The target is a class I SAM-dependent methyltransferase.

Target sequence: MFSAFRKYLLIPRLIRLSSAAPKDPRTAWDRFWGDIRSTGATGDVLWDSGSDHELNGYLPQMAQLDPSLPVVDVGCGNGSFTRLLAKHFPHALGLDYSANAVERARQESAGTTTASYAVCDMTAPDAAQTVATALEAAGWTGDANIFIRGVLHVLDRSGRAALAANLLPVVGTRGGVFLTETNFPGTPVDYVSHLGATRSSIPAPLEWAIRGLPMPGRFGAAQRAKAFAAADWNLIVEGSASIETRPLSNPSTPDLIPGYFALLRARQR

Starting nanobody: QVQLVETGGGLVQPGGSLRLSCTASGFTGPIRWMTWYRQAPGKQRELVAVIIVRASYTNYTDSVRGRFTISRDNTKNMVYLQMNSLKPEDTAVYYCNVNGNSSWGQGTQVTVSS

Here is the predicted structure of the unmutated complex.
Amino acid sequence: MFSAFRKYLLIPRLIRLSSAAPKDPRTAWDRFWGDIRSTGATGDVLWDSGSDHELNGYLPQMAQLDPSLPVVDVGCGNGSFTRLLAKHFPHALGLDYSANAVERARQESAGTTTASYAVCDMTAPDAAQTVATALEAAGWTGDANIFIRGVLHVLDRSGRAALAANLLPVVGTRGGVFLTETNFPGTPVDYVSHLGATRSSIPAPLEWAIRGLPMPGRFGAAQRAKAFAAADWNLIVEGSASIETRPLSNPSTPDLIPGYFALLRARQR
Amino acid sequence: QVQLVETGGGLVQPGGSLRLSCTASGFTGPIRWMTWYRQAPGKQRELVAVIIVRASYTNYTDSVRGRFTISRDNTKNMVYLQMNSLKPEDTAVYYCNVNGNSSWGQGTQVTVSS
Repeated sequence: MFSAFRKYLLIPRLIRLSSAAPKDPRTAWDRFWGDIRSTGATGDVLWDSGSDHELNGYLPQMAQLDPSLPVVDVGCGNGSFTRLLAKHFPHALGLDYSANAVERARQESAGTTTASYAVCDMTAPDAAQTVATALEAAGWTGDANIFIRGVLHVLDRSGRAALAANLLPVVGTRGGVFLTETNFPGTPVDYVSHLGATRSSIPAPLEWAIRGLPMPGRFGAAQRAKAFAAADWNLIVEGSASIETRPLSNPSTPDLIPGYFALLRARQR
Repeated sequence: QVQLVETGGGLVQPGGSLRLSCTASGFTGPIRWMTWYRQAPGKQRELVAVIIVRASYTNYTDSVRGRFTISRDNTKNMVYLQMNSLKPEDTAVYYCNVNGNSSWGQGTQVTVSS
């Protein structure tokens, strides 16, 4: 009874906090990465749990990806998943449209010789060329696998369609796309309450995200079908995902966000 | 030994139209995307338009969106650029490219002047 009402006491505070975020998503994300002081399980980045548990949970679903191909991590941020993917594929290329994110990813990945990074907007007209150039610089030509985590849910419909189209020449006939996206079923208040926010207390990494970034959208089966049209893409498997945050209230346990995953291949001709 | 041959350039008045063509040969794999670039005097080569072959998806740089149309002939390994409502700032040598290949053709000159 009282706990159900208490989440609505957050609304004025959430409105006040979010009003400071830049309205342009590109500006918001680049500023966010420019302001980050630390990463990992105790850092400023909410979705960086500092562990390999989430990726290890995806490996059975990713089993149909060709492990002899490089993997492209779309929206790599500080490179946390890029470095983990580099353990399972011969090379991992991290892409982010924030130059600040890419710079941090390079710094954090200095000891990982099978990871490389490039600034790339996957929705832009030059995306296929940028990816091809970056892979070639790492010694890779031909098809690649794609990993997407936490990108599509922040794009609008046209951005999602542009991204999917630009991935077709990258995956070719041998590669595939594994995606995992936030798909929280409730309102923004329900989302932040799920992560431990109360009227008197908001976990610091969550407050940082609210102040700097737009609230996440949803990305489930309907949005995937719209963006990855059946004329061009074959759905192999889909389902529910659990997206990790860094630990918030319990330092030994990451929090989980409901999500959606899919594995796709380009339609064969 | 990729060979790219651009044709269809010329002198045209502002507001006019031109259709550029590009023939690609000598490649050893599937064509995955094709592009048009242009280079104006004293400037760097810039992307104009892209077509993602399997999706029939097209995209454009902002300065030409709504005026230029990229298309291809599925049967002939040819790409086209229909340029309408031409402006003096469209004056450039136009180049096509296939899959981001490092080889370039001679290009075709487009001159828009009164």

None of these binders has been made or assayed, so every structure and outcome is a prediction.

The first variant makes two swaps in the nanobody's CDR2, V50L and I52M (numbering runs sequentially along each chain). V50 rests on the target's P125, and I52 on its P169. The pair underperforms in silico, and the starting design remains the baseline. No reliable bound pose emerges. Both new side chains are still hydrophobic, so the likely trouble is their size or shape.

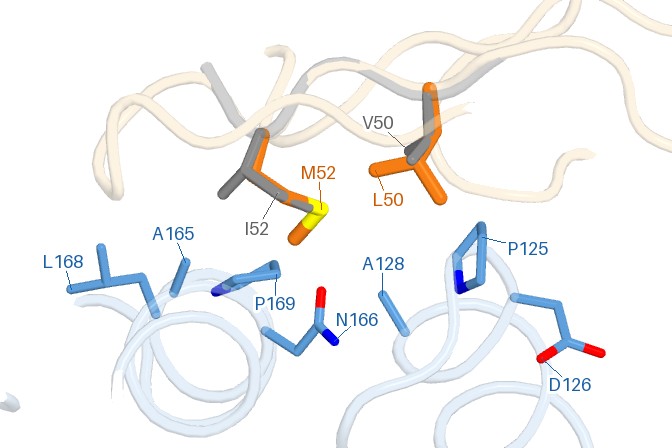
V50L and I52M overlaid on the baseline pose, with old side chains in gray, new ones in orange and target residues, including P125 and P169, in blue. The close-ups each come from a single predicted structure, whose polar contacts are dashed; the discussion ignores those that don't recur across predictions.

Next, W33I in CDR1 accompanies V50I. W33 spreads across the target's A128, A132 and P169, while V50 meets its P125. This variant is predicted to bind far more weakly, and its placement is uncertain. Isoleucine probably cannot cover the surface that a broad indole ring does, although V50I may share the blame.

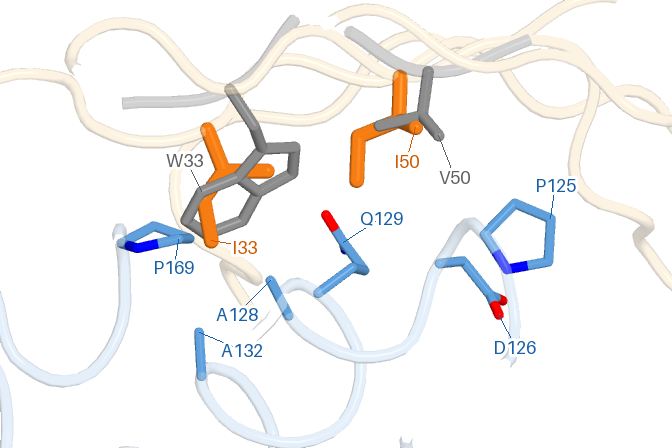
W33I and V50I with target residues P125, A128, A132 and P169.

R32N replaces a CDR1 arginine that forms a salt bridge with the target's D143, lies against its P169 and hydrogen-bonds to that proline's backbone. The swap is expected to reduce affinity sharply. There is no trustworthy pose to inspect, but a short, neutral asparagine seems ill suited to reaching both partners.

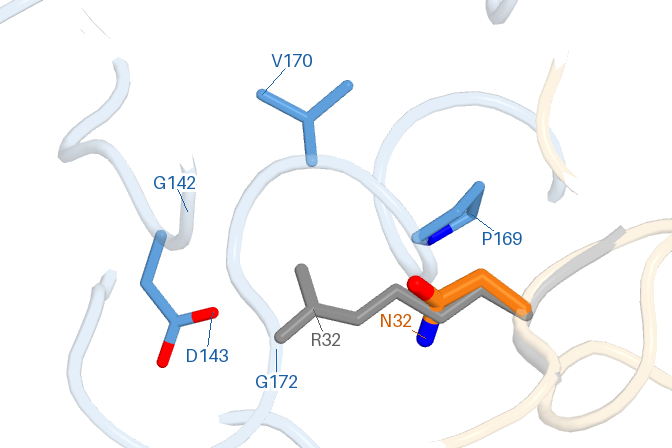
R32N overlaid on the baseline pose, near target residues D143 and P169.

In CDR3, G100D puts an aspartate where glycine only grazes the target's Q129. It is predicted to diminish binding greatly and leaves the pose unresolved. So faint an original contact does not explain the loss.

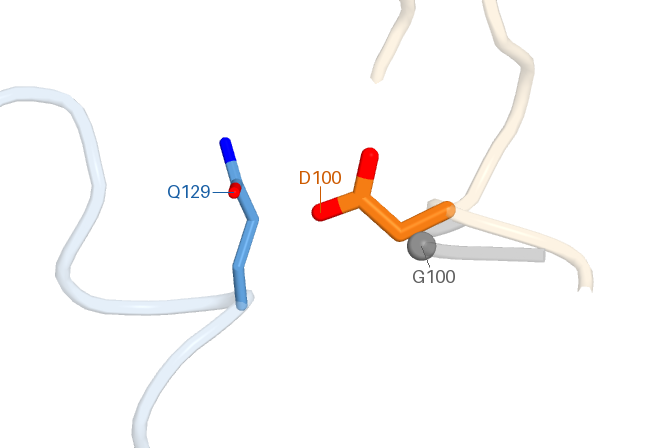
G100D beside target residue Q129.

R32T tries threonine in place of the arginine that links the target's D143 and P169. It underperforms badly in silico, with no dependable pose. Taken with R32N, this suggests that a small polar group cannot stand in for a long, positive side chain here.

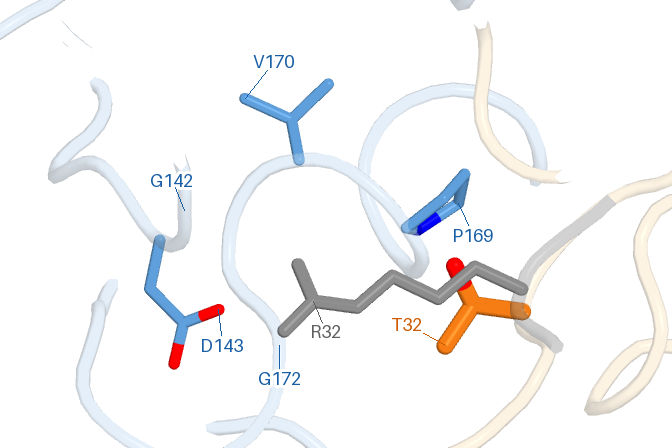
R32T with target residues D143 and P169.

Y57F removes the hydroxyl from a CDR2 ring that lies on A162 and A165 in a target helix. The variant outperforms the starting design in silico and becomes the baseline. F57 keeps both contacts, and the binder's N59 gains a hydrogen bond to the backbone of the target's T123. A wholly nonpolar ring may suit the alanine methyl groups better, and the new bond may contribute too.

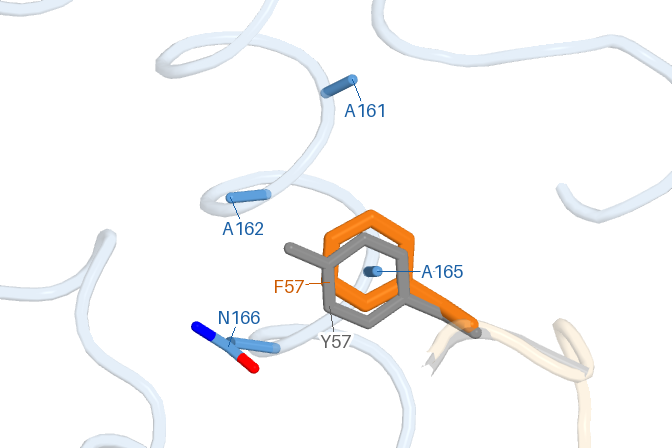
Y57F with target residues A161, A162, A165 and N166.

F57L and G100L then put leucine at two sites, replacing the ring on the target's A162 and A165 and the glycine brushing its Q129. Together they are expected to reduce affinity steeply. The binder can no longer be placed with confidence. Losing the flat aromatic face is a plausible cause, but its effect cannot be separated from that of G100L.

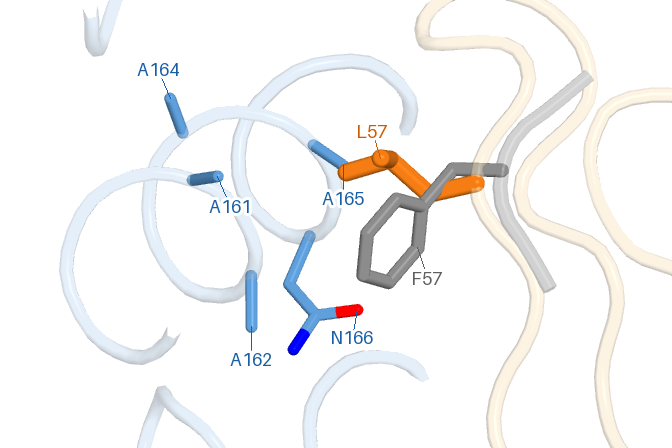
F57L overlaid on the baseline pose, near target residues A162 and A165.

Another variant combines V50I and R54K in CDR2. V50 touches the target's P125, and R54 hydrogen-bonds to the backbone of its R267. The result is predicted to bind much more weakly and has no clear pose. The extra carbon at position 50 might crowd the proline, or lysine might fail to reproduce arginine's contact.

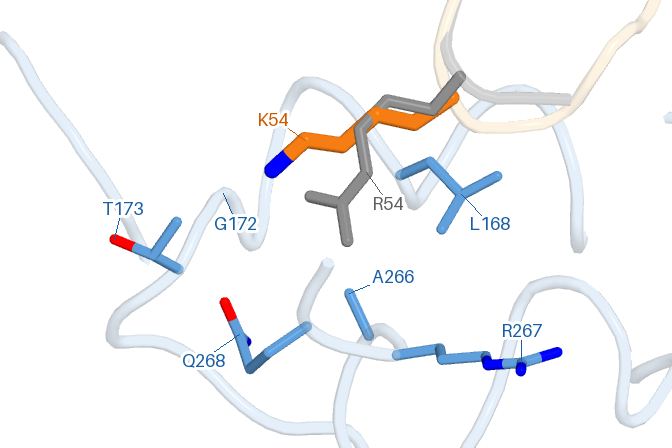
R54K overlaid on the baseline pose, near target residues L168 and R267.

R54Y and N59I replace two CDR2 residues that hydrogen-bond to the target's backbone, at R267 and T123 respectively; N59 also leans on the target's P125. These swaps are predicted to diminish binding severely, and the new contacts are unknown. Isoleucine has no side-chain group for hydrogen bonding and tyrosine may fit awkwardly, so either could be responsible.

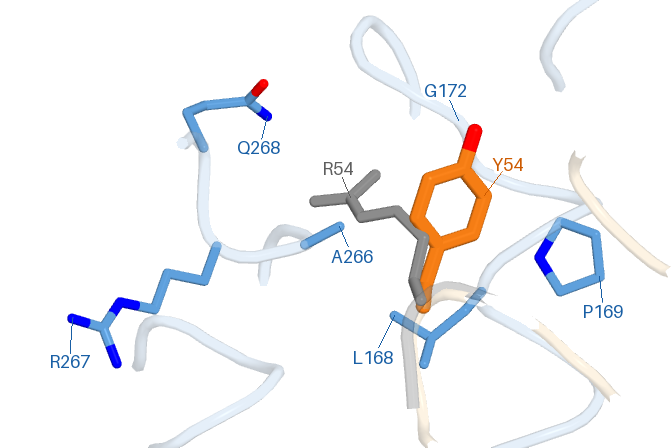
R54Y overlaid on the baseline pose, near target residues L168, P169 and R267.

W33T is paired with R54K. In this baseline, W33 covers the target's A128, Q129, A132 and P169, while R54 bonds to its R267. The variant underperforms by a wide margin in silico, without a settled pose. Shrinking the tryptophan probably sacrifices much of its packing, though R54K also appears in an earlier loss and cannot be cleared.

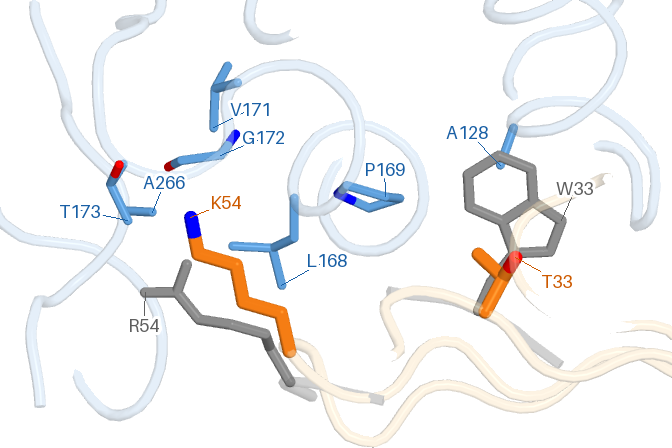
W33T and R54K overlaid on the baseline pose, near target residues A128, L168 and P169.

I52V trims a carbon from the side chain seated on the target's A165 and P169, while G100T enlarges the glycine skimming its Q129. The combination is expected to reduce affinity greatly. With no credible pose, a gap at position 52 and an awkward branched residue at position 100 both remain possible explanations.

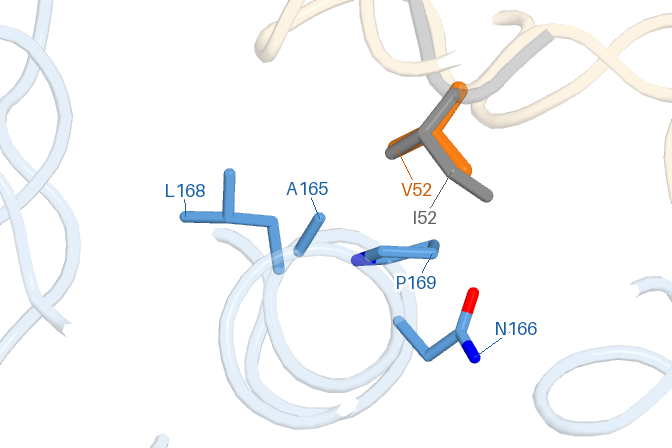
I52V with target residues A165, L168 and P169.

I52M now comes alone, isolating the isoleucine that contacts the target's A165 and P169. This variant is predicted to bind far more weakly, and its position on the target is unclear. Long, flexible methionine apparently cannot match isoleucine's compact fit. The loss is milder when V50L accompanies it, but that comparison uses a different baseline and does not establish a rescue.

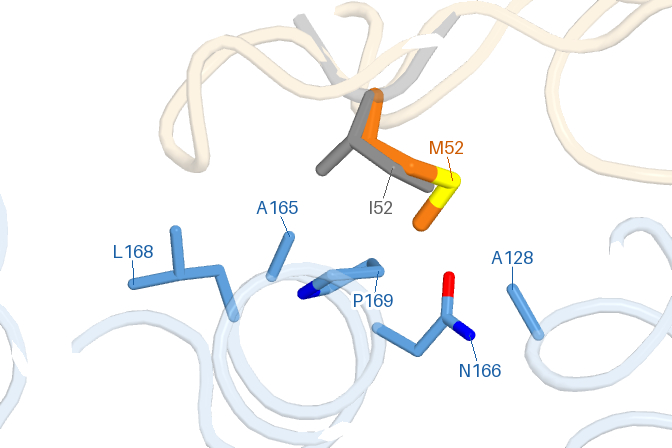
I52M overlaid on the baseline pose, near target residues A165 and P169.

R32K and R54I exchange two arginines, the first engaging the target's D143 and P169 and the second the backbone of its R267. The pair is predicted to boost binding, and both swaps join Y57F in the baseline. K32 preserves the salt bridge, backbone hydrogen bond and packing, which supports the idea that reach and charge matter there. I54 settles against the target's L168 and makes a backbone hydrogen bond to its R269. The gain may come from the new hydrophobic contact and less positive charge near the target's arginines, but neither swap is tested alone.

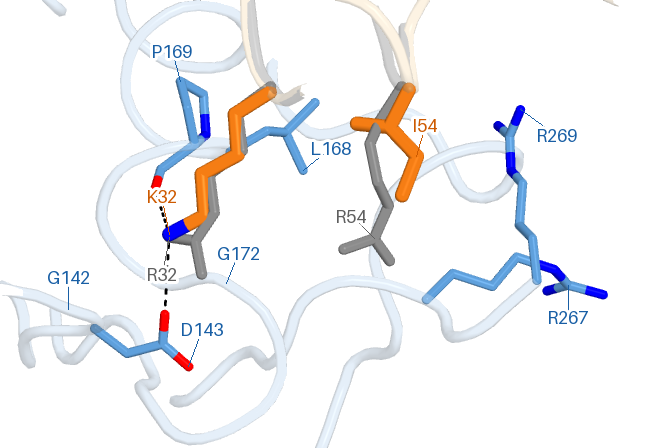
R32K and R54I with target residues D143, L168, P169, R267 and R269.

I52L moves the branch point of the side chain lying on the target's A165 and P169. In silico, it underperforms the new baseline heavily and yields no convincing pose. Since leucine and isoleucine have the same size and similar hydrophobicity, this points to shape as the requirement.

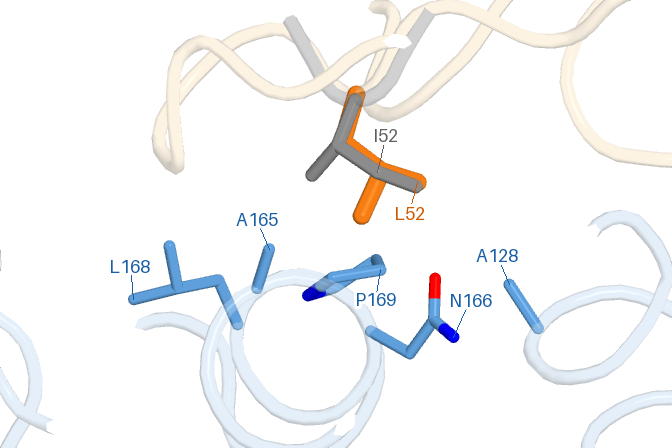
I52L overlaid on the baseline pose, near target residues A165 and P169.

W33V and I52V shrink two residues that share the target's P169, with W33 also reaching its A128, Q129 and A132, and I52 its A165. The swaps are predicted to diminish binding drastically. No firm pose is available, but two valines probably leave this hydrophobic patch underfilled.

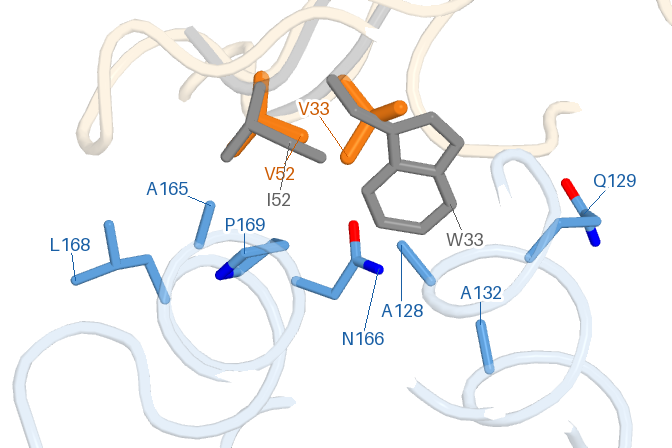
W33V and I52V overlaid on the baseline pose, near target residues A128, A132, A165 and P169.

G100A and S102K both alter CDR3, where G100 lightly touches the target's Q129 and S102 has no lasting partner. They are expected to enhance affinity, and both are carried into the baseline. K102 forms a salt bridge with the target's E136, while A100 only brushes its Q129 and A132. The added charge pair is a plausible source of the gain, although the alanine could also help.

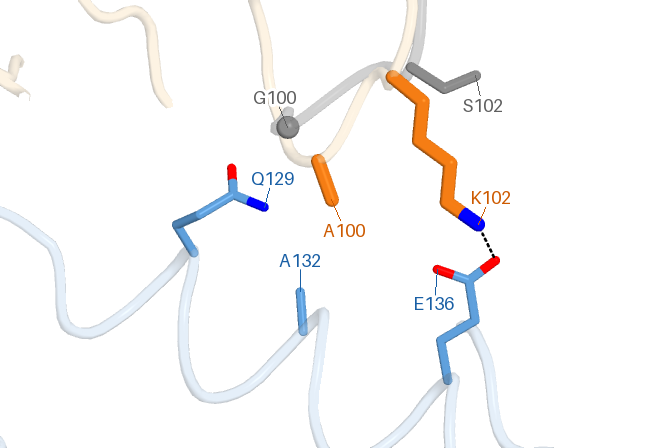
G100A and S102K with target residues Q129, A132 and E136.

N99D and A100E bring two acidic residues into CDR3. Both old residues graze the target's Q129, and A100 also skims its A132. Predicted binding is essentially unchanged, so the baseline stands. D99 still makes only faint contact and E100 lies against the target's A132, while the binder's K32 loses its salt bridge and backbone hydrogen bond. Gains and losses may cancel. The tolerance of glutamate also means that neither size nor negative charge alone explains the earlier results at position 100.

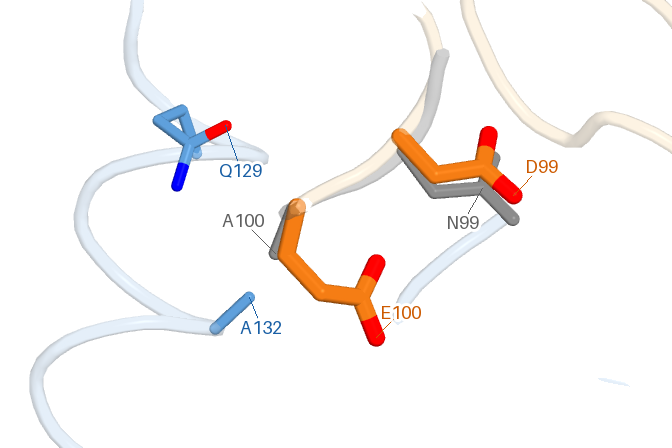
N99D and A100E with target residues Q129 and A132.

The best design carries R32K, R54I, Y57F, G100A and S102K. It far outperforms the starting nanobody in silico, and its interface is modelled with confidence.

Final sequence: QVQLVETGGGLVQPGGSLRLSCTASGFTGPIKWMTWYRQAPGKQRELVAVIIVIASFTNYTDSVRGRFTISRDNTKNMVYLQMNSLKPEDTAVYYCNVNANKSWGQGTQVTVSS

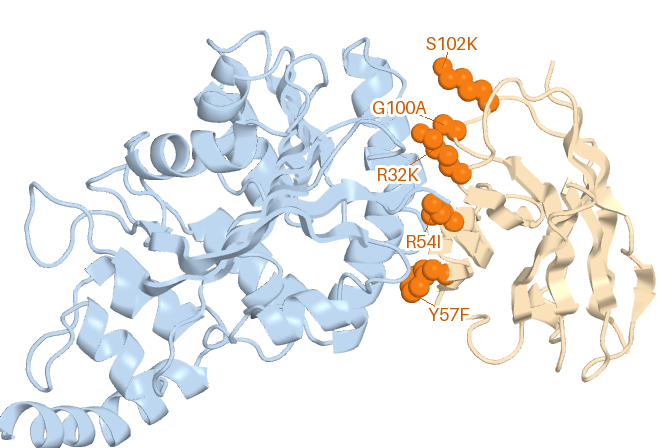
The final complex, with the target in pale blue, the binder in pale orange and side chains that differ from the start as orange spheres.

The predictions favor a binder with a closely fitted hydrophobic center. W33 spans the target's A128, Q129, A132 and P169, and I52 fits against its A165 and P169. Beside them, F57 covers the target's A162 and A165, and I54 meets its L168. The binder's V50, N59 and framework L47 gather on the target loop at P125. Around this center, the favored side chains are long and positive: lysine or arginine at binder position 32 for the target's D143, and lysine at 102 for its E136.

The clearest swaps to avoid, each tested alone, are short neutral residues at binder position 32, leucine or methionine at 52, and aspartate at 100, where alanine is accepted. Shrinking W33, enlarging V50, removing the ring at 57 and replacing N59 appear only in losing pairs, so the case against each is less direct. On this target's alanine- and proline-rich surface, the predictions favor preserving the shapes of the central side chains and adding hydrophobic contacts and complementary charges around them.